User: How can a helical minibinder grip a surface that mixes greasy side chains, exposed strand backbone and scattered charges? The target is a HotDog ACOT-type domain-containing protein from the Terrabacteria group.

Target sequence: MSEARMLEIIFPANTNNLGTAFGGHILSLMDKAASIAAVRHCRKTVVTVSMDTVTFHVPIKVGDAVNLYAQVVKVGRTSMHIQVDVHKENLATAEQVLATSGRFVFVALDAEGKPTPVPPLDHVHD

Starting binder: DEEEDEEDEKEVEKVLKKMMKVLKKSDDGEDFKEFKKIMYKRFKKSFKKIMKNDPGISEEEKKSLKETMFSIFMRHAFIIAALAKKKKEKKQ

This is the structural model for those sequences.
């Protein structure tokens, strides 16, 4: 339940002149997926407070599909640590590889904008 | 372990409480500048961590990442300001 999947196609507008997706575009998709996983975990307003260990393993090219998988892997009292993995798929060949990974930290806020407790982490989904 | 996570959580709570305090006391211009300074420090810390993990990243990619991360961290300011405004309207 504390997870999110996103599927996107990389269009030329989000690539450099060599057809490689901008890292910032990929990072924005990762933050979006992570925020959804965080909201699903706590059902409150969430804010990104940290991005750790973001690694760009393999270039993503125009026309690739990217599958983002965001999962809450650890929780504190008000914080949620989300692992985001981005797999690219070459739609012509069906080849898939892990292209980008990273860890985001979100904090839940109450209606007054103060940090508020989040539920404990459930059993492993799979 | 849990102690490291708890210290990180307390640091995050401290930063967010300071932001909320600033927004509640403020007129719009000057306190917003102070809030932006706090969020800029958070952005710089995260940006340094990402650059440390990928030292061979091109200048074009650095710019793309910097702009995106800056936008994400400035979203904190907008969210907290919106929540503070909503609270004031409710009081009226």
């Amino acid at each position: 339940m504390s997870e999110a999947r996103m599927l996107e196609i990389i269009f030329p507008a989000n690539t450099n002149n060599l057809g490689t997706a901008f890292g910032g575009h990929i990072l924005s998709l990762m933050d979006k997926a992570a925020s959804i996983a965080a909201v699903r975990h706590c059902r409150k307003t969430v804010v990104t407070v940290s991005m750790d260990t973001v690694t760009f393993h393999v270039p993503i090219k125009v026309g690739d599909a990217v599958n983002l998988y965001a999962q809450v892997v650890k929780v504190g009292r008000t914080s949620m640590h989300i692992q985001v993995d981005v797999h690219k798929e070459n739609l012509a060949t069906a080849e898939q590889v892990l292209a980008t990974s990273g860890r985001f930290v979100f904090v839940a806020l109450d209606a007054e904008g103060k940090p508020t407790p989040v539920p404990p982490l459930d059993h492993v989904h799979d | 372990d849990e102690e490291e996570d708890e210290e990180d959580e307390k640091e995050v709570e401290k930063v967010l409480k300071k932001m909320m305090k600033v927004l509640k006391k403020s007129d719009d211009g000057e306190d917003f500048k102070e809030f932006k300074k706090i969020m800029y420090k958070r952005f710089k810390k995260s940006f340094k961590k990402i650059m440390k993990n990928d030292p061979g990243i091109s200048e074009e990619e650095k710019k793309s990442l910097k702009e995106t991360m800056f936008s994400i961290f400035m979203r904190h300011a907008f969210i907290i300001a919106a929540l503070a405004k909503k609270k004031k309207e409710k009081k009226q």

Reply: It has to cover the nonpolar patches while giving buried polar groups hydrogen-bond partners. All structures and binding outcomes here are computed predictions, not assay measurements. Each variant is compared with the parent, the best binder so far.

User: Should F35M bind worse than the parent?

Reply: No, it is predicted to bind better and becomes the parent. Neither side chain at this helix 2 position steadily touches the target, and binder I79 loses contact with target V47, so the contacts don't explain the gain.

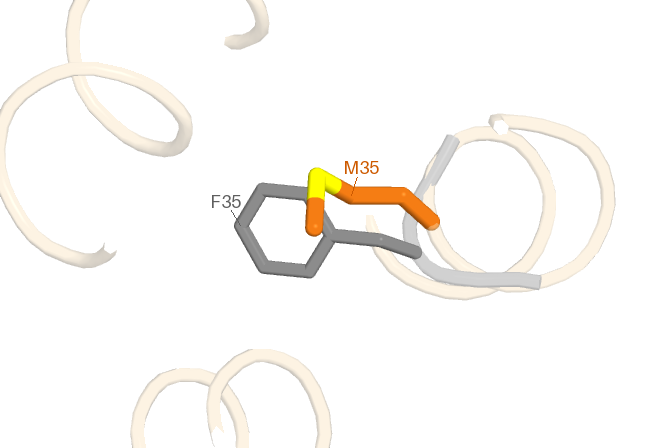
F35M, with the old binder overlaid on the new pose and no target residue nearby; close-ups show old side chains gray, new ones orange and target residues blue. The close-ups each come from a single predicted structure, whose polar contacts are dashed; the discussion ignores those that don't recur across predictions.

User: Does R42D damage the interface?

Reply: Yes, predicted binding suffers, so the parent stays. The helix 2 arginine hydrogen-bonds to the backbone of target V49, and the variant cannot be placed reliably. A short, negative side chain may suit that strand poorly.

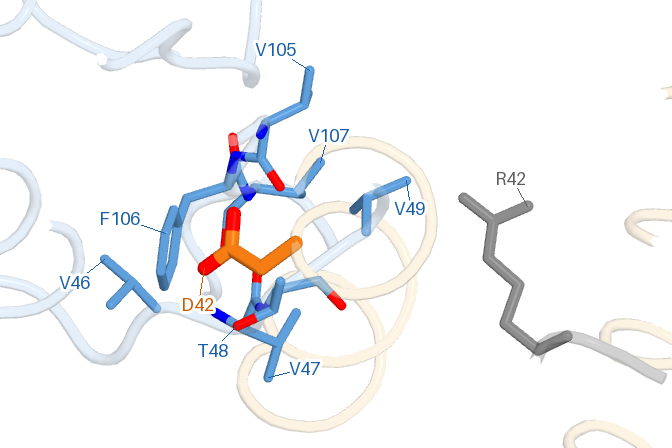
R42D overlaid on the earlier pose, near target T48, V49 and V105.

User: How would you describe the impact of L65I?

Reply: Positive in the predictions, and it is kept. On helix 3, leucine touches target L27 and F56, while isoleucine touches G23 and F56. Its branching may fit this nonpolar patch better. Binder N53 also gains a hydrogen bond to the backbone of target V54.

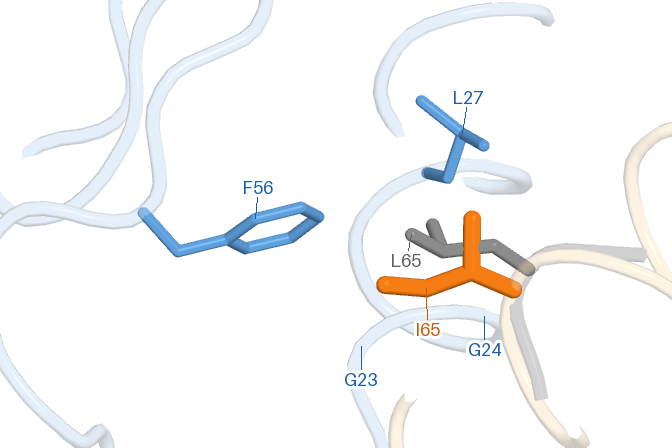
L65I with target G23, L27 and F56.

User: Is D54N expected to enhance or reduce affinity?

Reply: It is expected to enhance it, and carries forward. The loop aspartate only grazes target F56, whereas asparagine hydrogen-bonds to the backbone of target V54 and F56. An amide can donate as well as accept, which probably outweighs binder H76 losing its backbone bond to target T48.

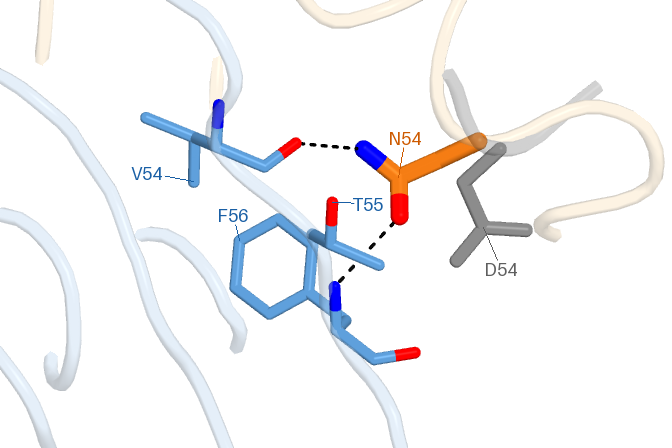
D54N with target V54, T55 and F56.

User: Should N53R weaken binding?

Reply: No, it should bind about the same, so the parent stays. The helix 2 asparagine skims target T53 through T55. Arginine rests against T53 and hydrogen-bonds to T55, without evident benefit.

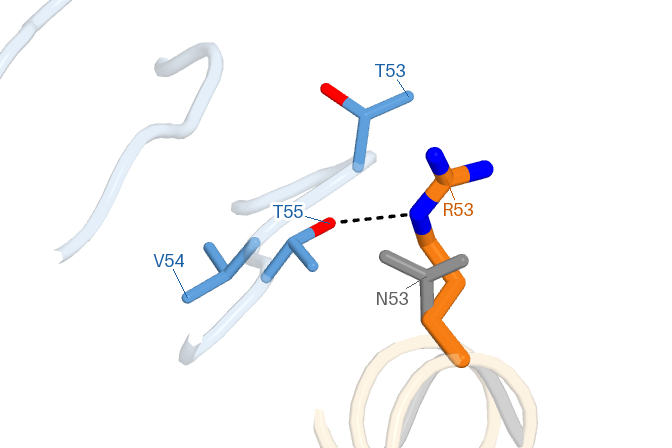
N53R with target T53, V54 and T55.

User: Does I50M harm the interface?

Reply: Yes, binding likely suffers, and it is dropped. Methionine keeps this helix 2 position's contact with target V54 and adds L27. However, binder E9 loses its hydrogen bond to target H81, and binder M20 leaves target P115. Those distant changes may offset the local gain.

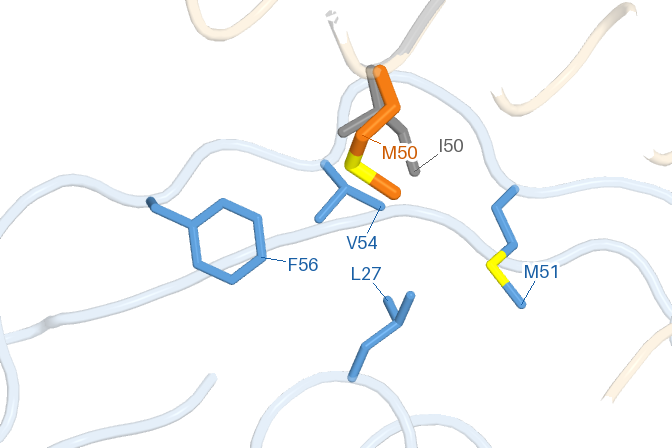
I50M with target L27, V54 and F56.

User: What is the impact of I72N?

Reply: Most likely negative, so isoleucine stays. From helix 3 it presses against target D31 and M51, which asparagine hardly reaches. Losing that nonpolar cover is a plausible cause.

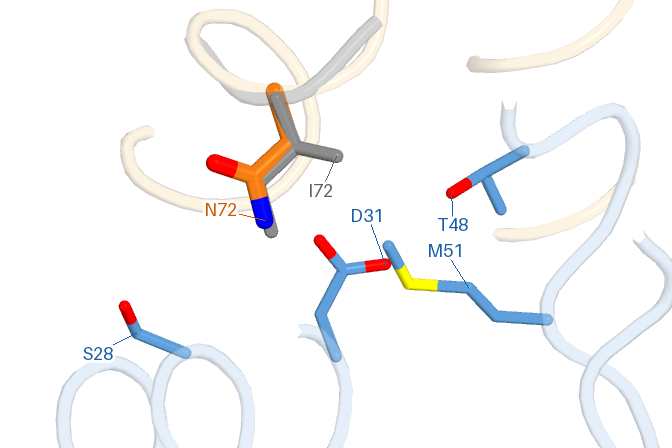
I72N with target D31 and M51.

User: Would D8E+F32L raise or lower affinity?

Reply: It is expected to raise it, and both carry forward. On helix 1, aspartate only brushes target H81, while the longer glutamate hydrogen-bonds to target S50, despite the like charge of D52 nearby. Binder H76 regains its backbone bond to target T48. Binder position 32 has no steady contact either way, but neither substitution is tested alone.

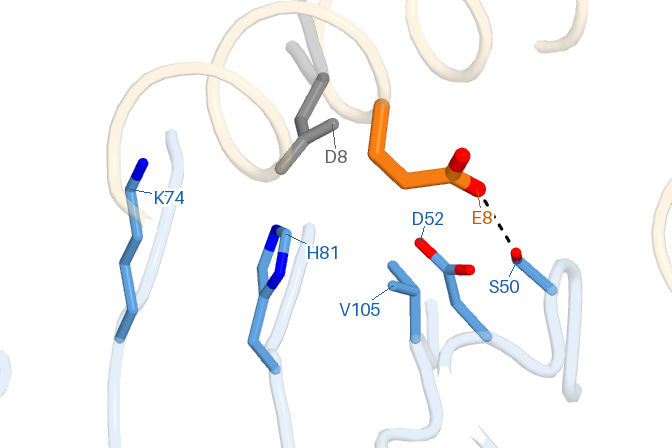
D8E with target S50, D52 and H81.

User: Should D31A bind worse?

Reply: No, predicted binding is about equal, and the parent stays. Neither residue at this helix 2 position engages the target steadily.

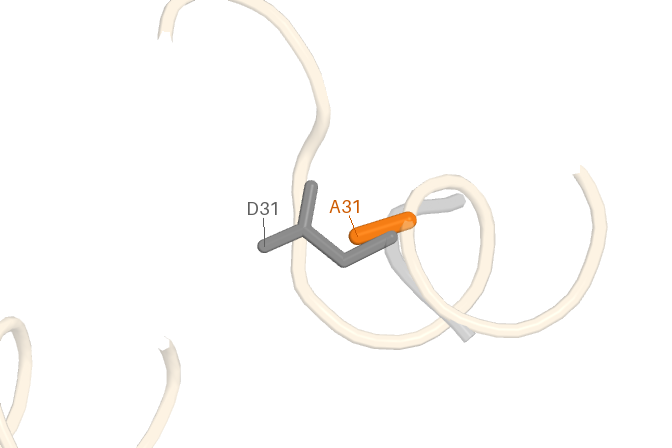
D31A, with no target residue close enough to draw.

User: Does D5Y+I50M damage the interface?

Reply: No, binding likely holds, but the pair is not adopted. On helix 1, tyrosine gives up aspartate's salt bridge to target R103, keeps touching K74, and adds H81 and a backbone hydrogen bond to V75. Methionine extends from target V54 to L27 and F56. Since I50M alone fared worse in an earlier parent, tyrosine may compensate.

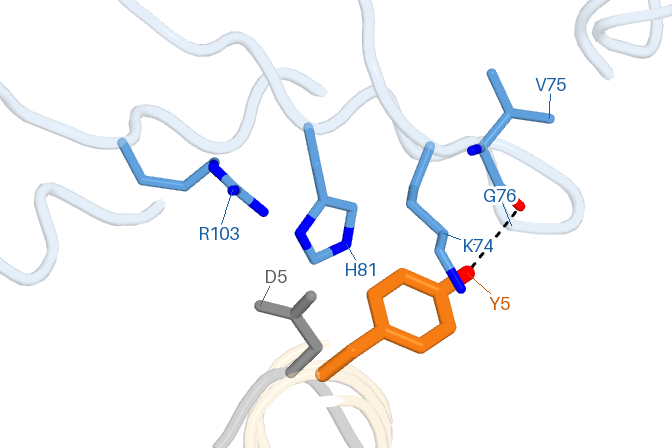
D5Y with target K74, V75, H81 and R103.

User: How much does E6D matter?

Reply: Negligibly, by prediction, so the parent stays. On helix 1, aspartate forms a salt bridge with target K74, which glutamate only grazes. Water may compete with such a pairing.

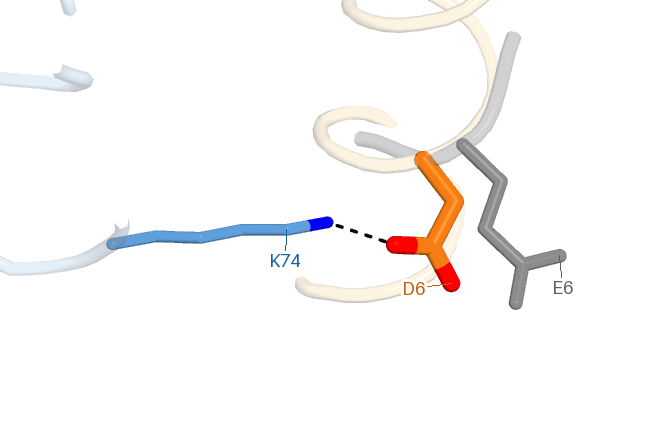
E6D with target K74.

User: Is R42K enhancing or reducing?

Reply: It is expected to reduce affinity and is set aside. Lysine keeps the charge but loses arginine's hydrogen bond to the target V49 backbone, only brushing V49 and S50. Positive charge alone seems insufficient here.

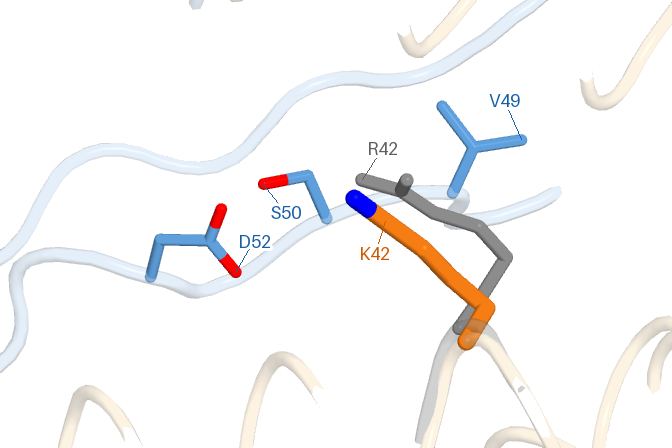
R42K with target V49, S50 and D52.

User: Should E9D+R42V bind worse than the parent?

Reply: No, it should be about the same, and the parent stays. On helix 1, aspartate keeps the hydrogen bond to target H81, loses the one to S79 and gains a salt bridge with K74. Valine trades arginine's backbone bond for nonpolar contact with target V49. Either change could be compensating, but arginine appears replaceable in this pairing.

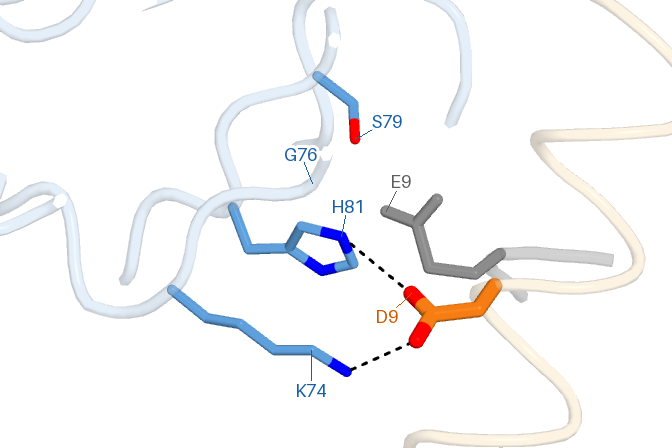
E9D with target K74, S79 and H81.

User: Does I80E+A84Y hurt the interface?

Reply: Yes, binding likely suffers, and both are dropped. On helix 3, isoleucine covers target V47, whereas glutamate meets G113 instead. Tyrosine finds no steady partner where alanine skimmed target E112, and binder L83 loses target L109. Lost nonpolar contact may explain it, though the substitutions' effects can't be separated.

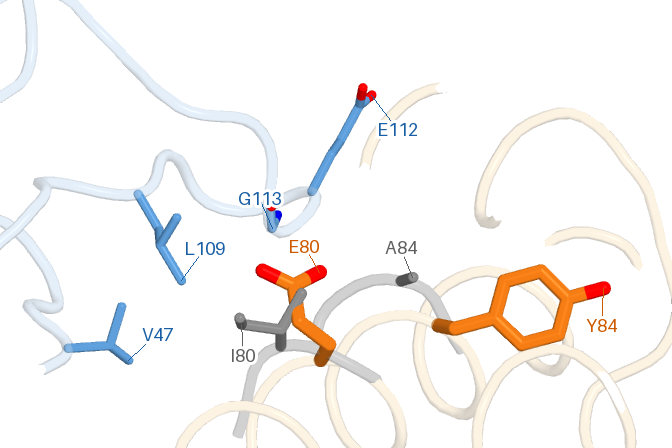
I80E and A84Y with target V47, L109, E112 and G113.

User: What impact does S46W have?

Reply: A strongly negative one in the predictions, so serine stays. From helix 2, it nestles against target M51 and hydrogen-bonds to its backbone. Tryptophan instead bonds to the target V49 backbone and lies against S50 and D52, while helix 1 contacts rearrange. The ring is probably too bulky for this spot.

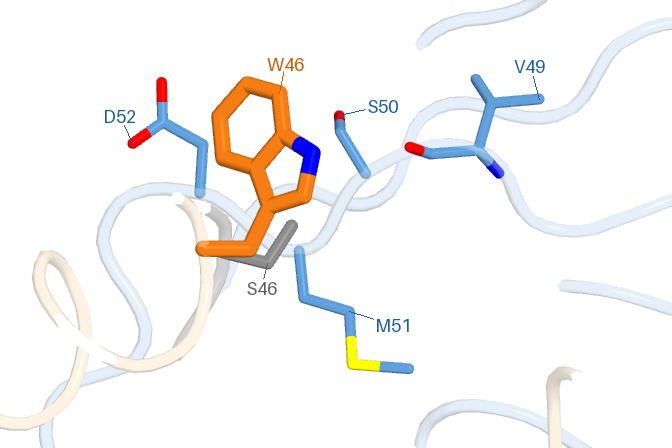
S46W with target V49, S50, M51 and D52.

User: Is E8L+L23I expected to enhance or reduce affinity?

Reply: To reduce it, so neither is kept. Leucine at position 8 swaps the hydrogen bond to target S50 for contact with V105. Farther along helix 1, isoleucine loses the old leucine's contact with target K114. Binder D5 and E9 also lose polar links to target R103 and H81, suggesting the helix sits less well.

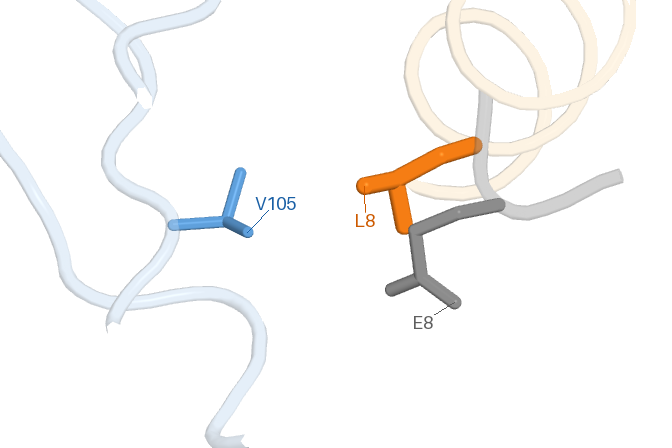
E8L near target V105, with the old binder overlaid on the new pose.

User: Should I57M weaken binding?

Reply: No, it should stay about level, and the parent is unchanged. The loop methionine settles against target F56, which isoleucine hardly touches, but binder K49 stops leaning on target D52.

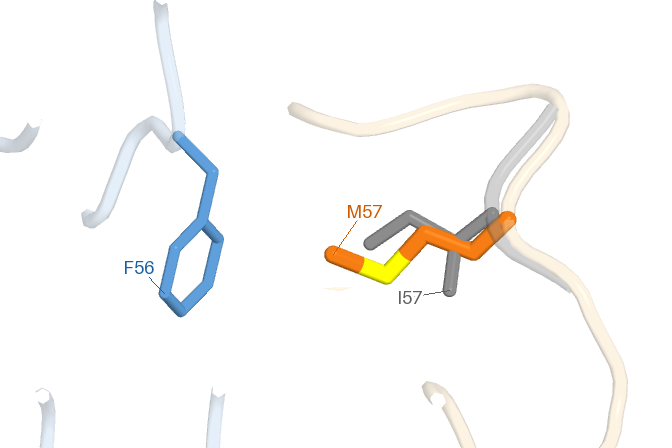
I57M with target F56.

User: Does D5L+L83F damage the interface?

Reply: Yes, binding likely suffers, and the parent stays. Leucine at position 5 still touches target K74 but cannot form the R103 salt bridge, and binder E8 loses its bond to target S50. On helix 3, phenylalanine adds target A111 and E112 to the old contacts with T45, L109 and G113. The polar losses may outweigh that broader coverage.

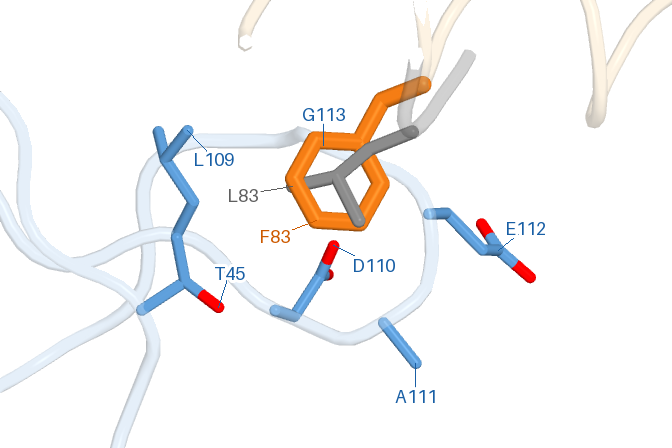
L83F with target T45, L109, A111, E112 and G113.

User: How would you describe the impact of F70L+H76N?

Reply: Most likely positive, and both are kept. On helix 3, position 70 has no steady target contact either way. Asparagine preserves histidine's contacts with target V47 and T48, including the T48 backbone hydrogen bond, but loses the bond to that threonine's side chain. Binder L83 gains target A111. These changes don't clearly explain the improvement or credit either substitution.

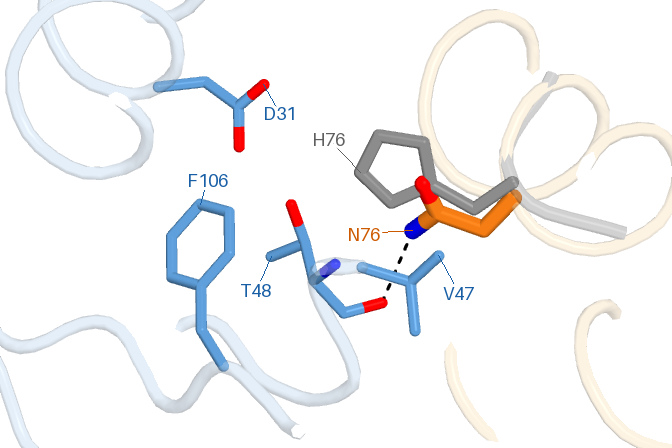
H76N with target V47 and T48.

User: Which design is best overall, and what does this target want?

Reply: The best carries D8E+F32L+F35M+D54N+L65I+F70L+H76N. It is predicted to bind far better than the start, with a confidently modelled interface.

Final binder: DEEEDEEEEKEVEKVLKKMMKVLKKSDDGEDLKEMKKIMYKRFKKSFKKIMKNNPGISEEEKKSIKETMLSIFMRNAFIIAALAKKKKEKKQ

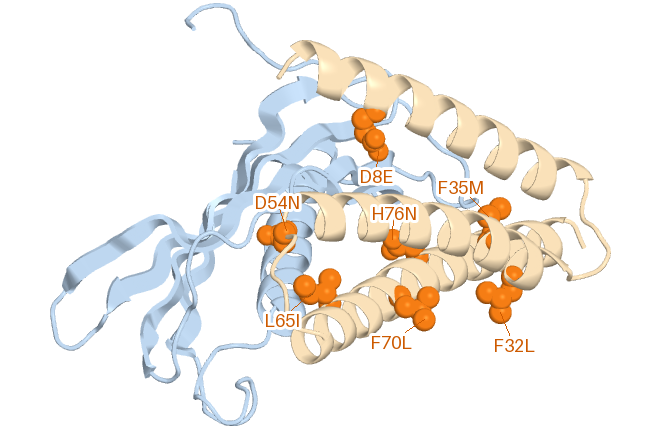
The final complex, with the target pale blue, the binder pale orange and substituted side chains as orange spheres.

The predictions favor a nonpolar center, with binder I65, M69, I72 and F73 covering target L27, F56, V49 and M51, and binder I79 and I80 over target V47. They also favor hydrogen bonds to the target's backbone: binder R42 to V49, a small S46 to M51, N54 to V54 and F56, and N76 to T48. On helix 1, the favored design uses acidic D5, E8 and E9 to reach target R103, S50, S79 and H81.

The predictions argue against bulk at binder position 46, asparagine at 72, aspartate or lysine at 42, and methionine alone at 50. With less certainty, since these changes come in pairs, they disfavor leucine at 5 or 8 and glutamate at 80. Added contacts alone often bring no predicted gain.